# Design review: a minibinder against a Rhizobium DUF4352 protein

The target is a DUF4352 domain-containing protein from Rhizobium.

Target sequence: MIGRGLVFGIILAASSGVAKADEKPGNDAAFQCVAKSDFEETSSAVKEVRLANFTISEKVAAWNDQVAGVSISLAIQSQVSTDLYFAADFLLLDTAGEPVAALNVNPPEFKVEKGKGAIATGGTAIAPGALARTQRICMRWFVFQLPEGM

Starting binder sequence: HYSVNTLFSAMISVLRKEGDFSIEKIERIFDIFASFKKNGISSDELDELKEKIDSKSSEELLDLYEKVAEKLQ

A model of the two together, with the target as the first chain:
């Protein structure tokens, strides 16, 4: 191993998921990692919020083949009786456990209206071929209740 | 308007430009920005932090941003 044990520490915190939307401001879970090949079939639940329909893609710029971006999207369905703040962090790792990309994903205004669905999207610049080098995708969520009227 | 995610992406780009895209620095960035989101960093504060990007190294930016995150607590 390359002497960077911090990725393993991220993985170790994944097992503590009790769904209490109003008790953990800002960061409800440690990073959870899946193989890239399993990513688009992943589904999850956090604080009565269902996450599904994950997608990941790379697009190389038409005007310059040395410029690319990676994009992630996911669907959010809320069963909570309040509006929610939602944000997500993603870390892409190669087979050696080295980082390929890091990005944030969110719905418009970081908001999921009570009892509704939203689409969260995000992207970042990468070197072309970075998604092909990706082996694992690590993810975590921020979910908390918004004050009435926000 | 600058969002917290726009600044996050700018910081990730600094690491890439320096060729220092390490897990340790990325985790520091994630932790800084978790604090910014948790503690409600203002748009004025985000603008000030963004203006420093072109004049500082990644280590200087991380040190500065960590101090701001500590003050927000």
């Amino acid at each position: 191993m390359i002497g960077r044990g911090l990725v393993f520490g991220i993985i170790l915190a994944a097992s503590s998921g009790v769904a209490k939307a109003d008790e953990k401001p800002g960061n409800d879970a440690a990073f959870q990692c899946v193989a890239k090949s399993d990513f688009e079939e992943t589904s999850s639940a956090v604080k009565e919020v269902r996450l599904a329909n994950f997608t990941i893609s790379e697009k190389v710029a038409a005007w310059n083949d040395q410029v690319a971006g990676v994009s992630i999207s996911l669907a959010i369905q809320s069963q909570v009786s309040t509006d929610l703040y939602f944000a997500a962090d993603f870390l892409l790792l190669d087979t050696a456990g080295e980082p390929v990309a890091a990005l944030n994903v969110n719905p418009p205004e970081f908001k999921v209206e009570k009892g509704k669905g939203a689409i969260a999207t995000g992207g970042t610049a990468i070197a072309p071929g970075a998604l092909a080098r990706t082996q694992r995708i690590c993810m975590r969520w921020f979910v908390f209740q918004l004050p009435e009227g926000m | 308007h600058y969002s917290v995610n726009t600044l996050f992406s700018a910081m990730i780009s600094v690491l890439r430009k320096e060729g220092d895209f390490s897990i340790e620095k990325i985790e520091r960035i994630f932790d800084i920005f978790a604090s910014f989101k948790k503690n409600g960093i203002s748009s004025d504060e985000l603008d000030e932090l963004k203006e420093k990007i072109d004049s500082k190294s990644s280590e200087e930016l991380l040190d500065l941003y960590e101090k701001v995150a500590e003050k927000l607590q």

All structures and effects on binding described here are computed, and none has been tested by experiment.

## 1. Arginine 16 to valine, glutamate 27 to lysine

In the starting design, which serves as the current lead, Arg16 on helix 1 hydrogen bonds to the backbone of target Val100, and Glu27 on helix 2 grazes target Val7. With valine and lysine in their places, predicted binding shows a loss, and neither edit is kept.

Neither new residue holds a steady target contact, and the binder shifts position. Losing the hydrogen bond is a plausible cause, though the two edits cannot be separated.

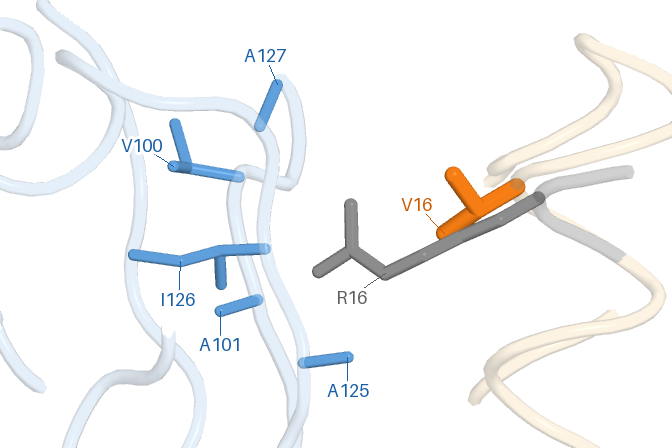
Arginine 16 to valine near target Val100, Ala101 and Ile126, with the old side chain gray, the new one orange and target residues blue. Each close-up shows one of several predicted models, with close polar atoms joined by dashes; the discussion ignores those that don't recur across predictions.

## 2. Phenylalanine 8 to arginine

Binder Phe8, on helix 1, lies against the target strand formed by Ala102, Leu103 and Asn104. The arginine variant, set against the current lead, is predicted to be a far weaker binder and is dropped.

The model finds no reliable placement for it. A flexible, charged side chain probably cannot cover this strand as a flat, nonpolar ring does.

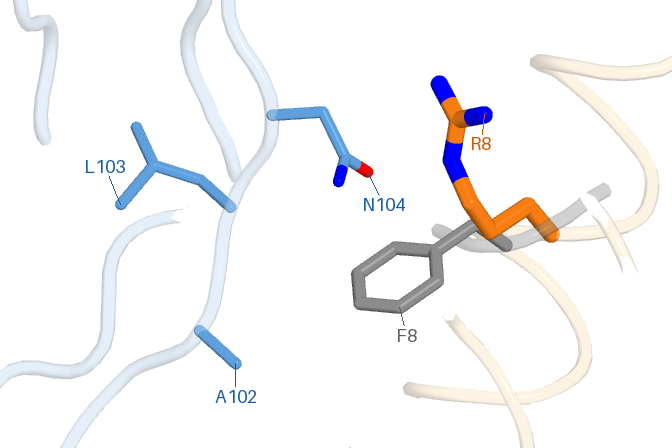
Phenylalanine 8 to arginine beside target Ala102, Leu103 and Asn104.

## 3. Alanine 34 to valine

Binder Ala34, on helix 2, rests against target Phe142. With valine here, the binder's predicted hold loosens sharply, so alanine stays.

The bound arrangement becomes uncertain. Valine's branched side chain may be too bulky for this spot, and it also suits a helix less well.

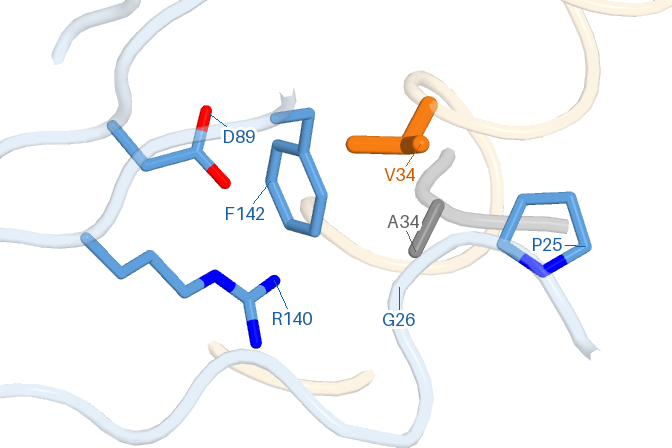
Alanine 34 to valine near target Asp89, Arg140 and Phe142.

## 4. Isoleucine 23 to arginine

Binder Ile23, on helix 2, touches Pro99 in a target loop. Binding is modelled for the arginine variant, and the result is a gain that makes it the current lead.

Arg23 reaches target Leu91 as well as Pro99, plausibly because its long hydrocarbon stem spans both. Binder Lys37 gains a hydrogen bond to target Asn104 and contact with target Phe110. Meanwhile, binder Asn5 stops packing against target Asn104 and Phe110, and binder Phe30 leaves target Leu91, so the benefit may reflect a wider readjustment.

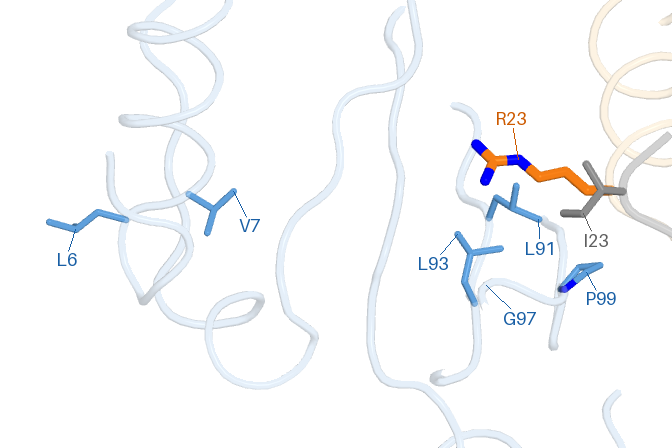
Isoleucine 23 to arginine near target Leu91, Leu93 and Pro99.

## 5. Phenylalanine 30 to tyrosine

Binder Phe30, on helix 2, sits among target Phe31, Asp89 and Ala102. The tyrosine variant is expected to bind far more weakly than the current lead and is set aside.

Tyr30 keeps those neighbors and adds target Leu91. It hydrogen bonds to the backbones of target Phe90 and Leu103, and through its own backbone to target Arg140. Binder Val4 meets target Phe110, while binder Lys37 trades its bond to target Asn104 for contact with target Tyr85. These mostly added contacts do not explain the loss; stripping water from the hydroxyl may cost more than its bonds repay.

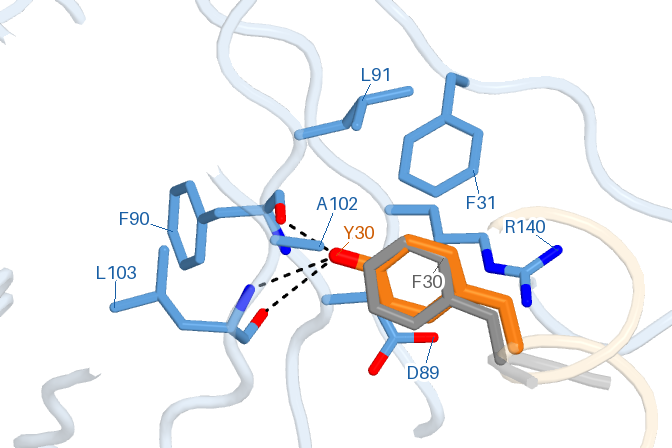
Phenylalanine 30 to tyrosine among target Phe31, Asp89, Phe90, Leu91 and Leu103.

## 6. Isoleucine 12 to leucine, arginine 16 to phenylalanine

On binder helix 1, Ile12 brushes target Ala102 and Arg16 bonds to the backbone of target Val100. With leucine and phenylalanine, the computed hold loosens greatly, and both edits are discarded.

No dependable complex emerges. Phenylalanine, like valine earlier, cannot supply arginine's side-chain hydrogen bond, although Leu12 may also contribute.

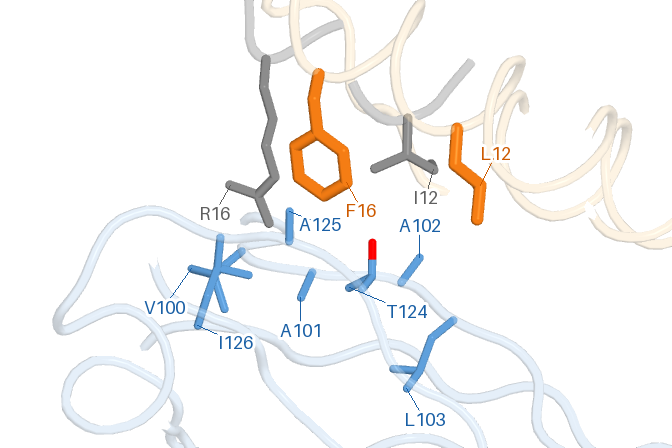
Isoleucine 12 to leucine and arginine 16 to phenylalanine near target Val100, Ala102 and Ile126.

## 7. Phenylalanine 8 to tyrosine

This edit adds a hydroxyl to the binder ring covering target Ala102, Leu103 and Asn104. Predicted binding shows a large loss relative to the current lead, so Phe8 remains.

Tyr8 stays against target Leu103 and Asn104 and hydrogen bonds to the latter's backbone, but leaves Ala102. Binder Ile26 now touches that alanine, and binder Lys37 reaches target Tyr85. The hydroxyl may pull the ring from its best seat.

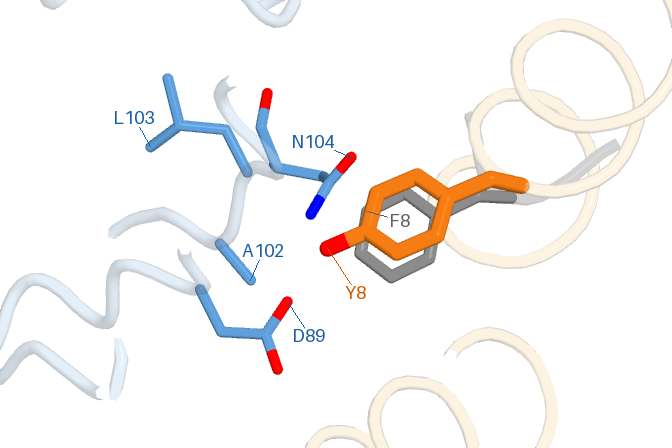
Phenylalanine 8 to tyrosine with target Asp89, Ala102, Leu103 and Asn104.

## 8. Phenylalanine 8 to valine, aspartate 31 to alanine

Binder Phe8 covers target Ala102 through Asn104, while Asp31, on binder helix 2, forms a salt bridge with target Arg140. The valine and alanine variant is a much weaker predicted binder than the current lead and goes no further.

Its position on the target is unresolved. Reduced strand coverage, the missing charge pair, or both could be responsible.

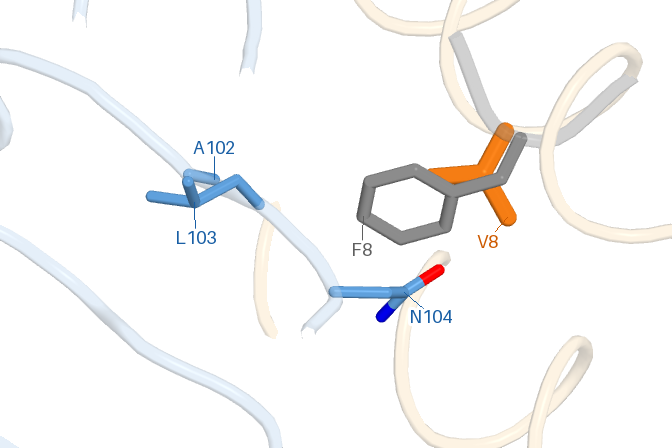
Phenylalanine 8 to valine, overlaid on the earlier pose, beside target Ala102, Leu103 and Asn104.

## 9. Phenylalanine 8 to tyrosine, phenylalanine 21 to leucine

Binder Phe8 lies along target Ala102 through Asn104, and Phe21, in the binder loop after helix 1, covers target Pro99, Val100 and Ala101. With tyrosine and leucine, the modelled hold loosens markedly, and both phenylalanines stay.

The variant cannot be placed with confidence. Tyr8 alone already brings a large loss, so the effect of Leu21 remains unknown.

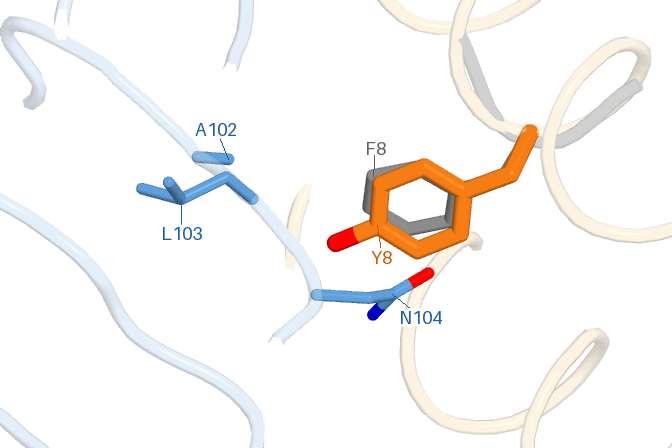
Phenylalanine 8 to tyrosine, overlaid on the earlier pose, beside target Ala102, Leu103 and Asn104.

## 10. Lysine 17 to arginine

Binder Lys17, on helix 1, has no lasting contact with the target. Binding is computed for the arginine variant, and the result is a large gain, making it the current lead.

Arg17 makes no steady contact either, although binder Val4 now rests on target Phe110. That contact also appears in the Tyr30 variant and hardly explains the gain. An indirect effect on helix 1 is possible.

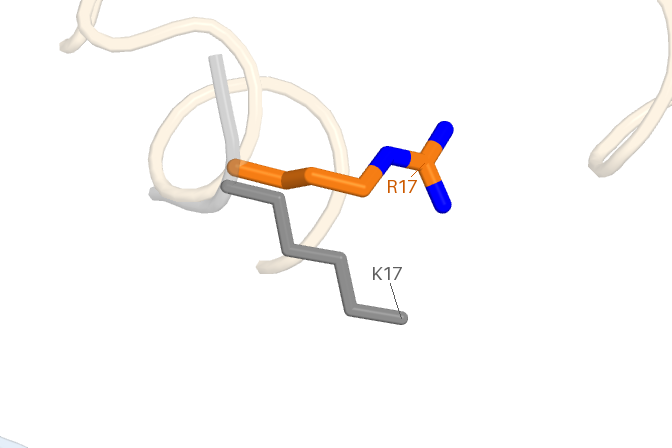
Lysine 17 to arginine, with no target residue close enough to draw.

## 11. Asparagine 5 to lysine, isoleucine 29 to leucine

Binder Asn5, on helix 1, hydrogen bonds to target Asn106; binder Ile29, on helix 2, has no regular target partner. The lysine and leucine variant, set against the current lead, is predicted to bind far more weakly and is dropped.

No clear binding mode results. Lysine may fail to reproduce the short amide's hydrogen bond, but Leu29 could also disturb the binder's own packing.

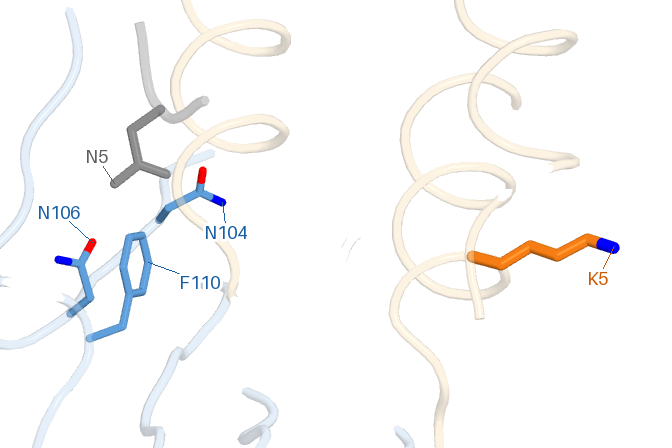
Asparagine 5 to lysine, overlaid on the earlier pose, near target Asn104, Asn106 and Phe110.

## 12. Lysine 37 to glutamine

Binder Lys37, on helix 2, hydrogen bonds to target Asn104 and leans on target Phe110. With glutamine, the expected hold loosens substantially, so lysine is retained.

Gln37 touches target Tyr85 instead, the binder shifts, and its Val4 leaves target Phe110. Lysine's reach and charge probably both help, since in the starting design it pairs with target Asp89.

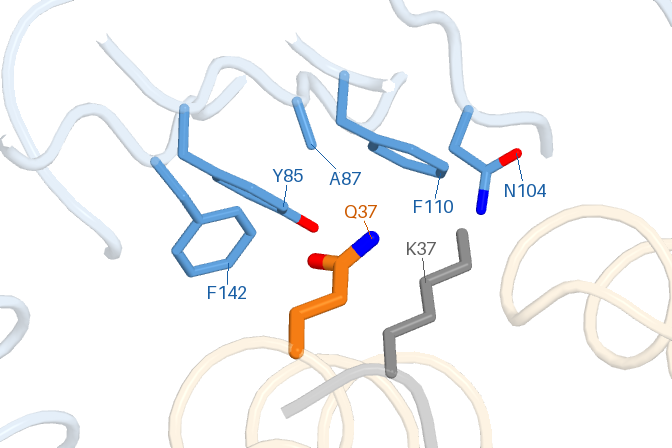
Lysine 37 to glutamine near target Tyr85, Asn104 and Phe110.

## 13. Arginine 23 to proline

In the current lead, Arg23 lies against target Leu91. Modelled binding for the proline variant shows a large loss, and the edit is discarded.

The model gives no trustworthy complex. Proline lacks arginine's reach, and its rigid backbone may alter the start of helix 2.

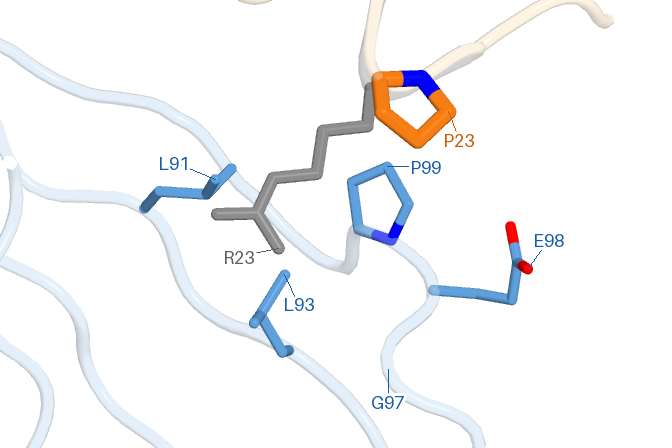
Arginine 23 to proline, overlaid on the earlier pose, near target Leu91, Leu93 and Pro99.

## 14. Phenylalanine 30 to histidine, alanine 34 to glutamate

Binder Phe30 touches target Phe31, Asp89 and Ala102, and its backbone bonds to target Arg140; binder Ala34 meets target Phe142. The histidine and glutamate variant is a far weaker predicted binder than the current lead and is not kept.

Its placement is uncertain. Either edit could be responsible, as both put polar groups where nonpolar ones packed, and glutamate adds bulk and negative charge near target Asp89.

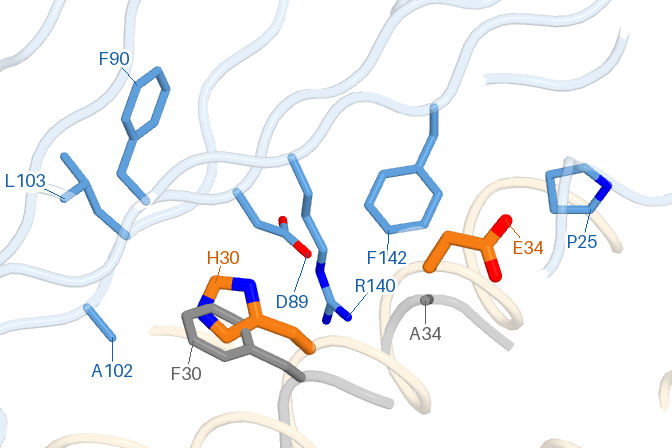
Phenylalanine 30 to histidine and alanine 34 to glutamate near target Asp89, Arg140 and Phe142.

## 15. Arginine 23 to glutamate

This edit reverses the charge of binder Arg23, which contacts target Leu91. With glutamate, the predicted hold loosens greatly, and arginine stays.

No bound position is well supported. Since isoleucine, proline and glutamate all trail arginine, this site may prefer length, positive charge or both.

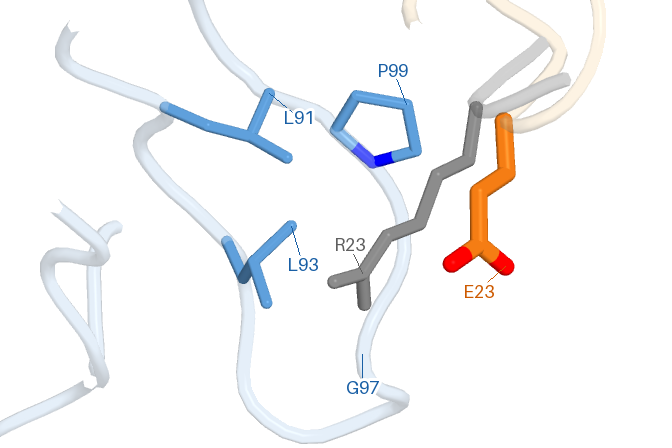
Arginine 23 to glutamate, overlaid on the earlier pose, near target Leu91, Leu93 and Pro99.

## 16. Phenylalanine 30 to aspartate, lysine 38 to arginine

On binder helix 2, Phe30 contacts target Phe31, Asp89, Ala102 and Arg140, while Lys38 has no steady target partner. With aspartate and arginine, computed binding shows a large loss, leaving the current lead in place.

The complex is poorly defined. Replacing a ring with a negative charge beside target Asp89 is the likelier cause, though Arg38 is not tested alone.

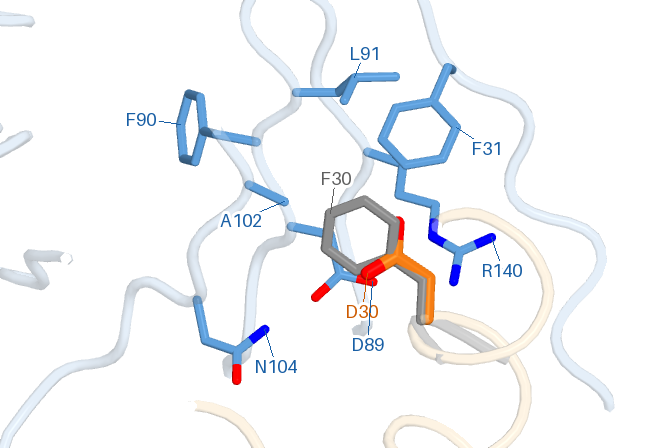
Phenylalanine 30 to aspartate, overlaid on the earlier pose, among target Phe31, Asp89, Ala102 and Arg140.

## 17. Isoleucine 12 to methionine, glutamine 73 to arginine

Binder Ile12 only skims target Ala102, and Gln73, at the binder's C terminus, makes no lasting target contact. The methionine and arginine variant is predicted to be a stronger binder and becomes the current lead.

Met12 settles against target Ala102, Arg73 finds no steady partner, and binder Lys37 loses its hydrogen bond to target Asn104. Methionine's longer, flexible chain may close a gap, but neither edit can take sole credit.

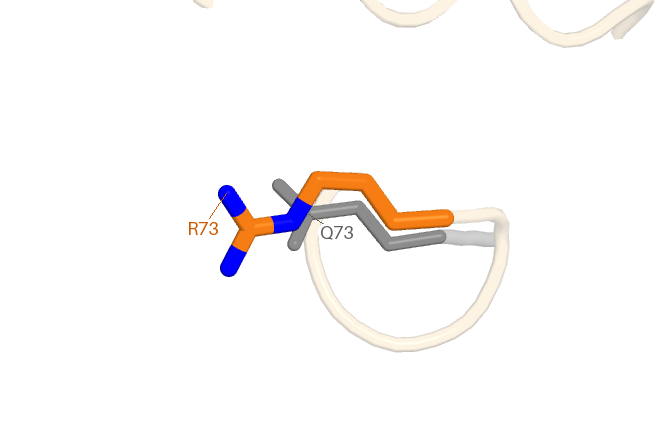
Glutamine 73 to arginine, with no target residue close enough to draw.

## 18. Phenylalanine 8 to serine, isoleucine 26 to threonine

Binder Phe8 covers target Ala102 through Asn104, and Ile26, on binder helix 2, touches target Leu91 and Pro99. With serine and threonine, the modelled hold loosens sharply, and neither edit is carried forward.

The variant has no convincing placement. Both side chains become smaller and more polar, which probably weakens nonpolar packing.

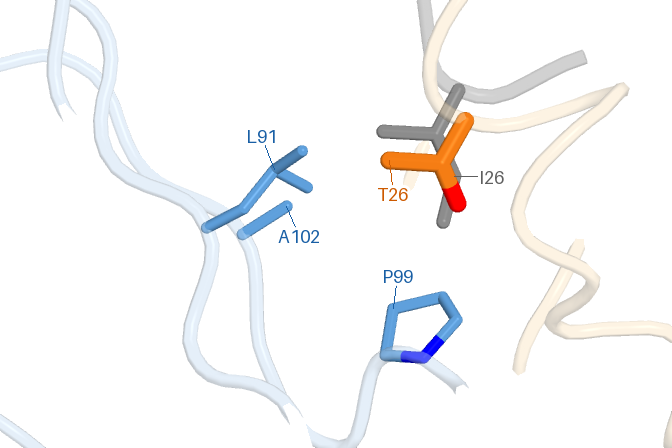
Isoleucine 26 to threonine near target Leu91, Pro99 and Ala102.

## The resulting design and what the target favors

The best design is variant 17, which differs from the start by Met12, Arg17, Arg23 and Arg73. It is predicted to bind far better than the start, with a confidently modelled interface.

Final binder sequence: HYSVNTLFSAMMSVLRREGDFSREKIERIFDIFASFKKNGISSDELDELKEKIDSKSSEELLDLYEKVAEKLR

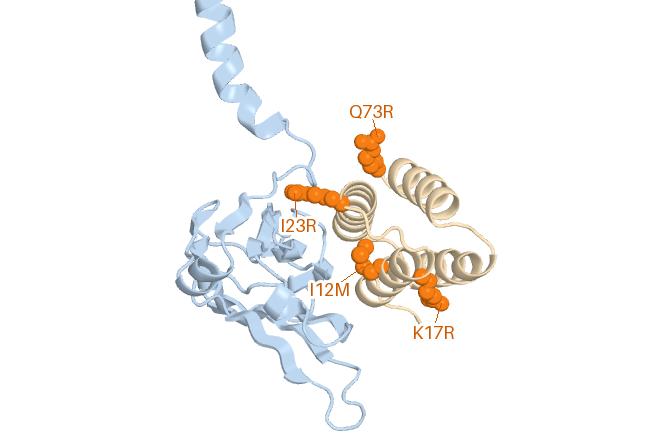
The whole final complex, with the target pale blue, the binder pale orange and side chains that differ from the start as orange spheres.

The predictions favor nonpolar coverage of the target's strands around Ala102. The clearest preferences are for phenylalanine at binder positions 8 and 30 and a small alanine at 34, facing target Phe142. Binder Met12, Phe21 and Ile26 extend the coverage across target Leu91 and Pro99 through Ala102, though these positions are varied only in paired edits.

Around this patch, the predictions favor long, positive binder side chains: Arg23 against target Leu91, Lys37 against target Phe110, and Arg17, whose benefit the contacts leave unexplained. Paired edits give weaker support for keeping three polar links, from binder Asn5, Arg16 and Asp31 to target Asn106, the Val100 backbone and Arg140, respectively.

On the binder, the predictions disfavor small or charged residues at 8 and 30, extra bulk at 34, proline or glutamate at 23, and glutamine at 37. Even tyrosine at 8 or 30 is predicted to bind far worse than phenylalanine, despite its added hydrogen bonds.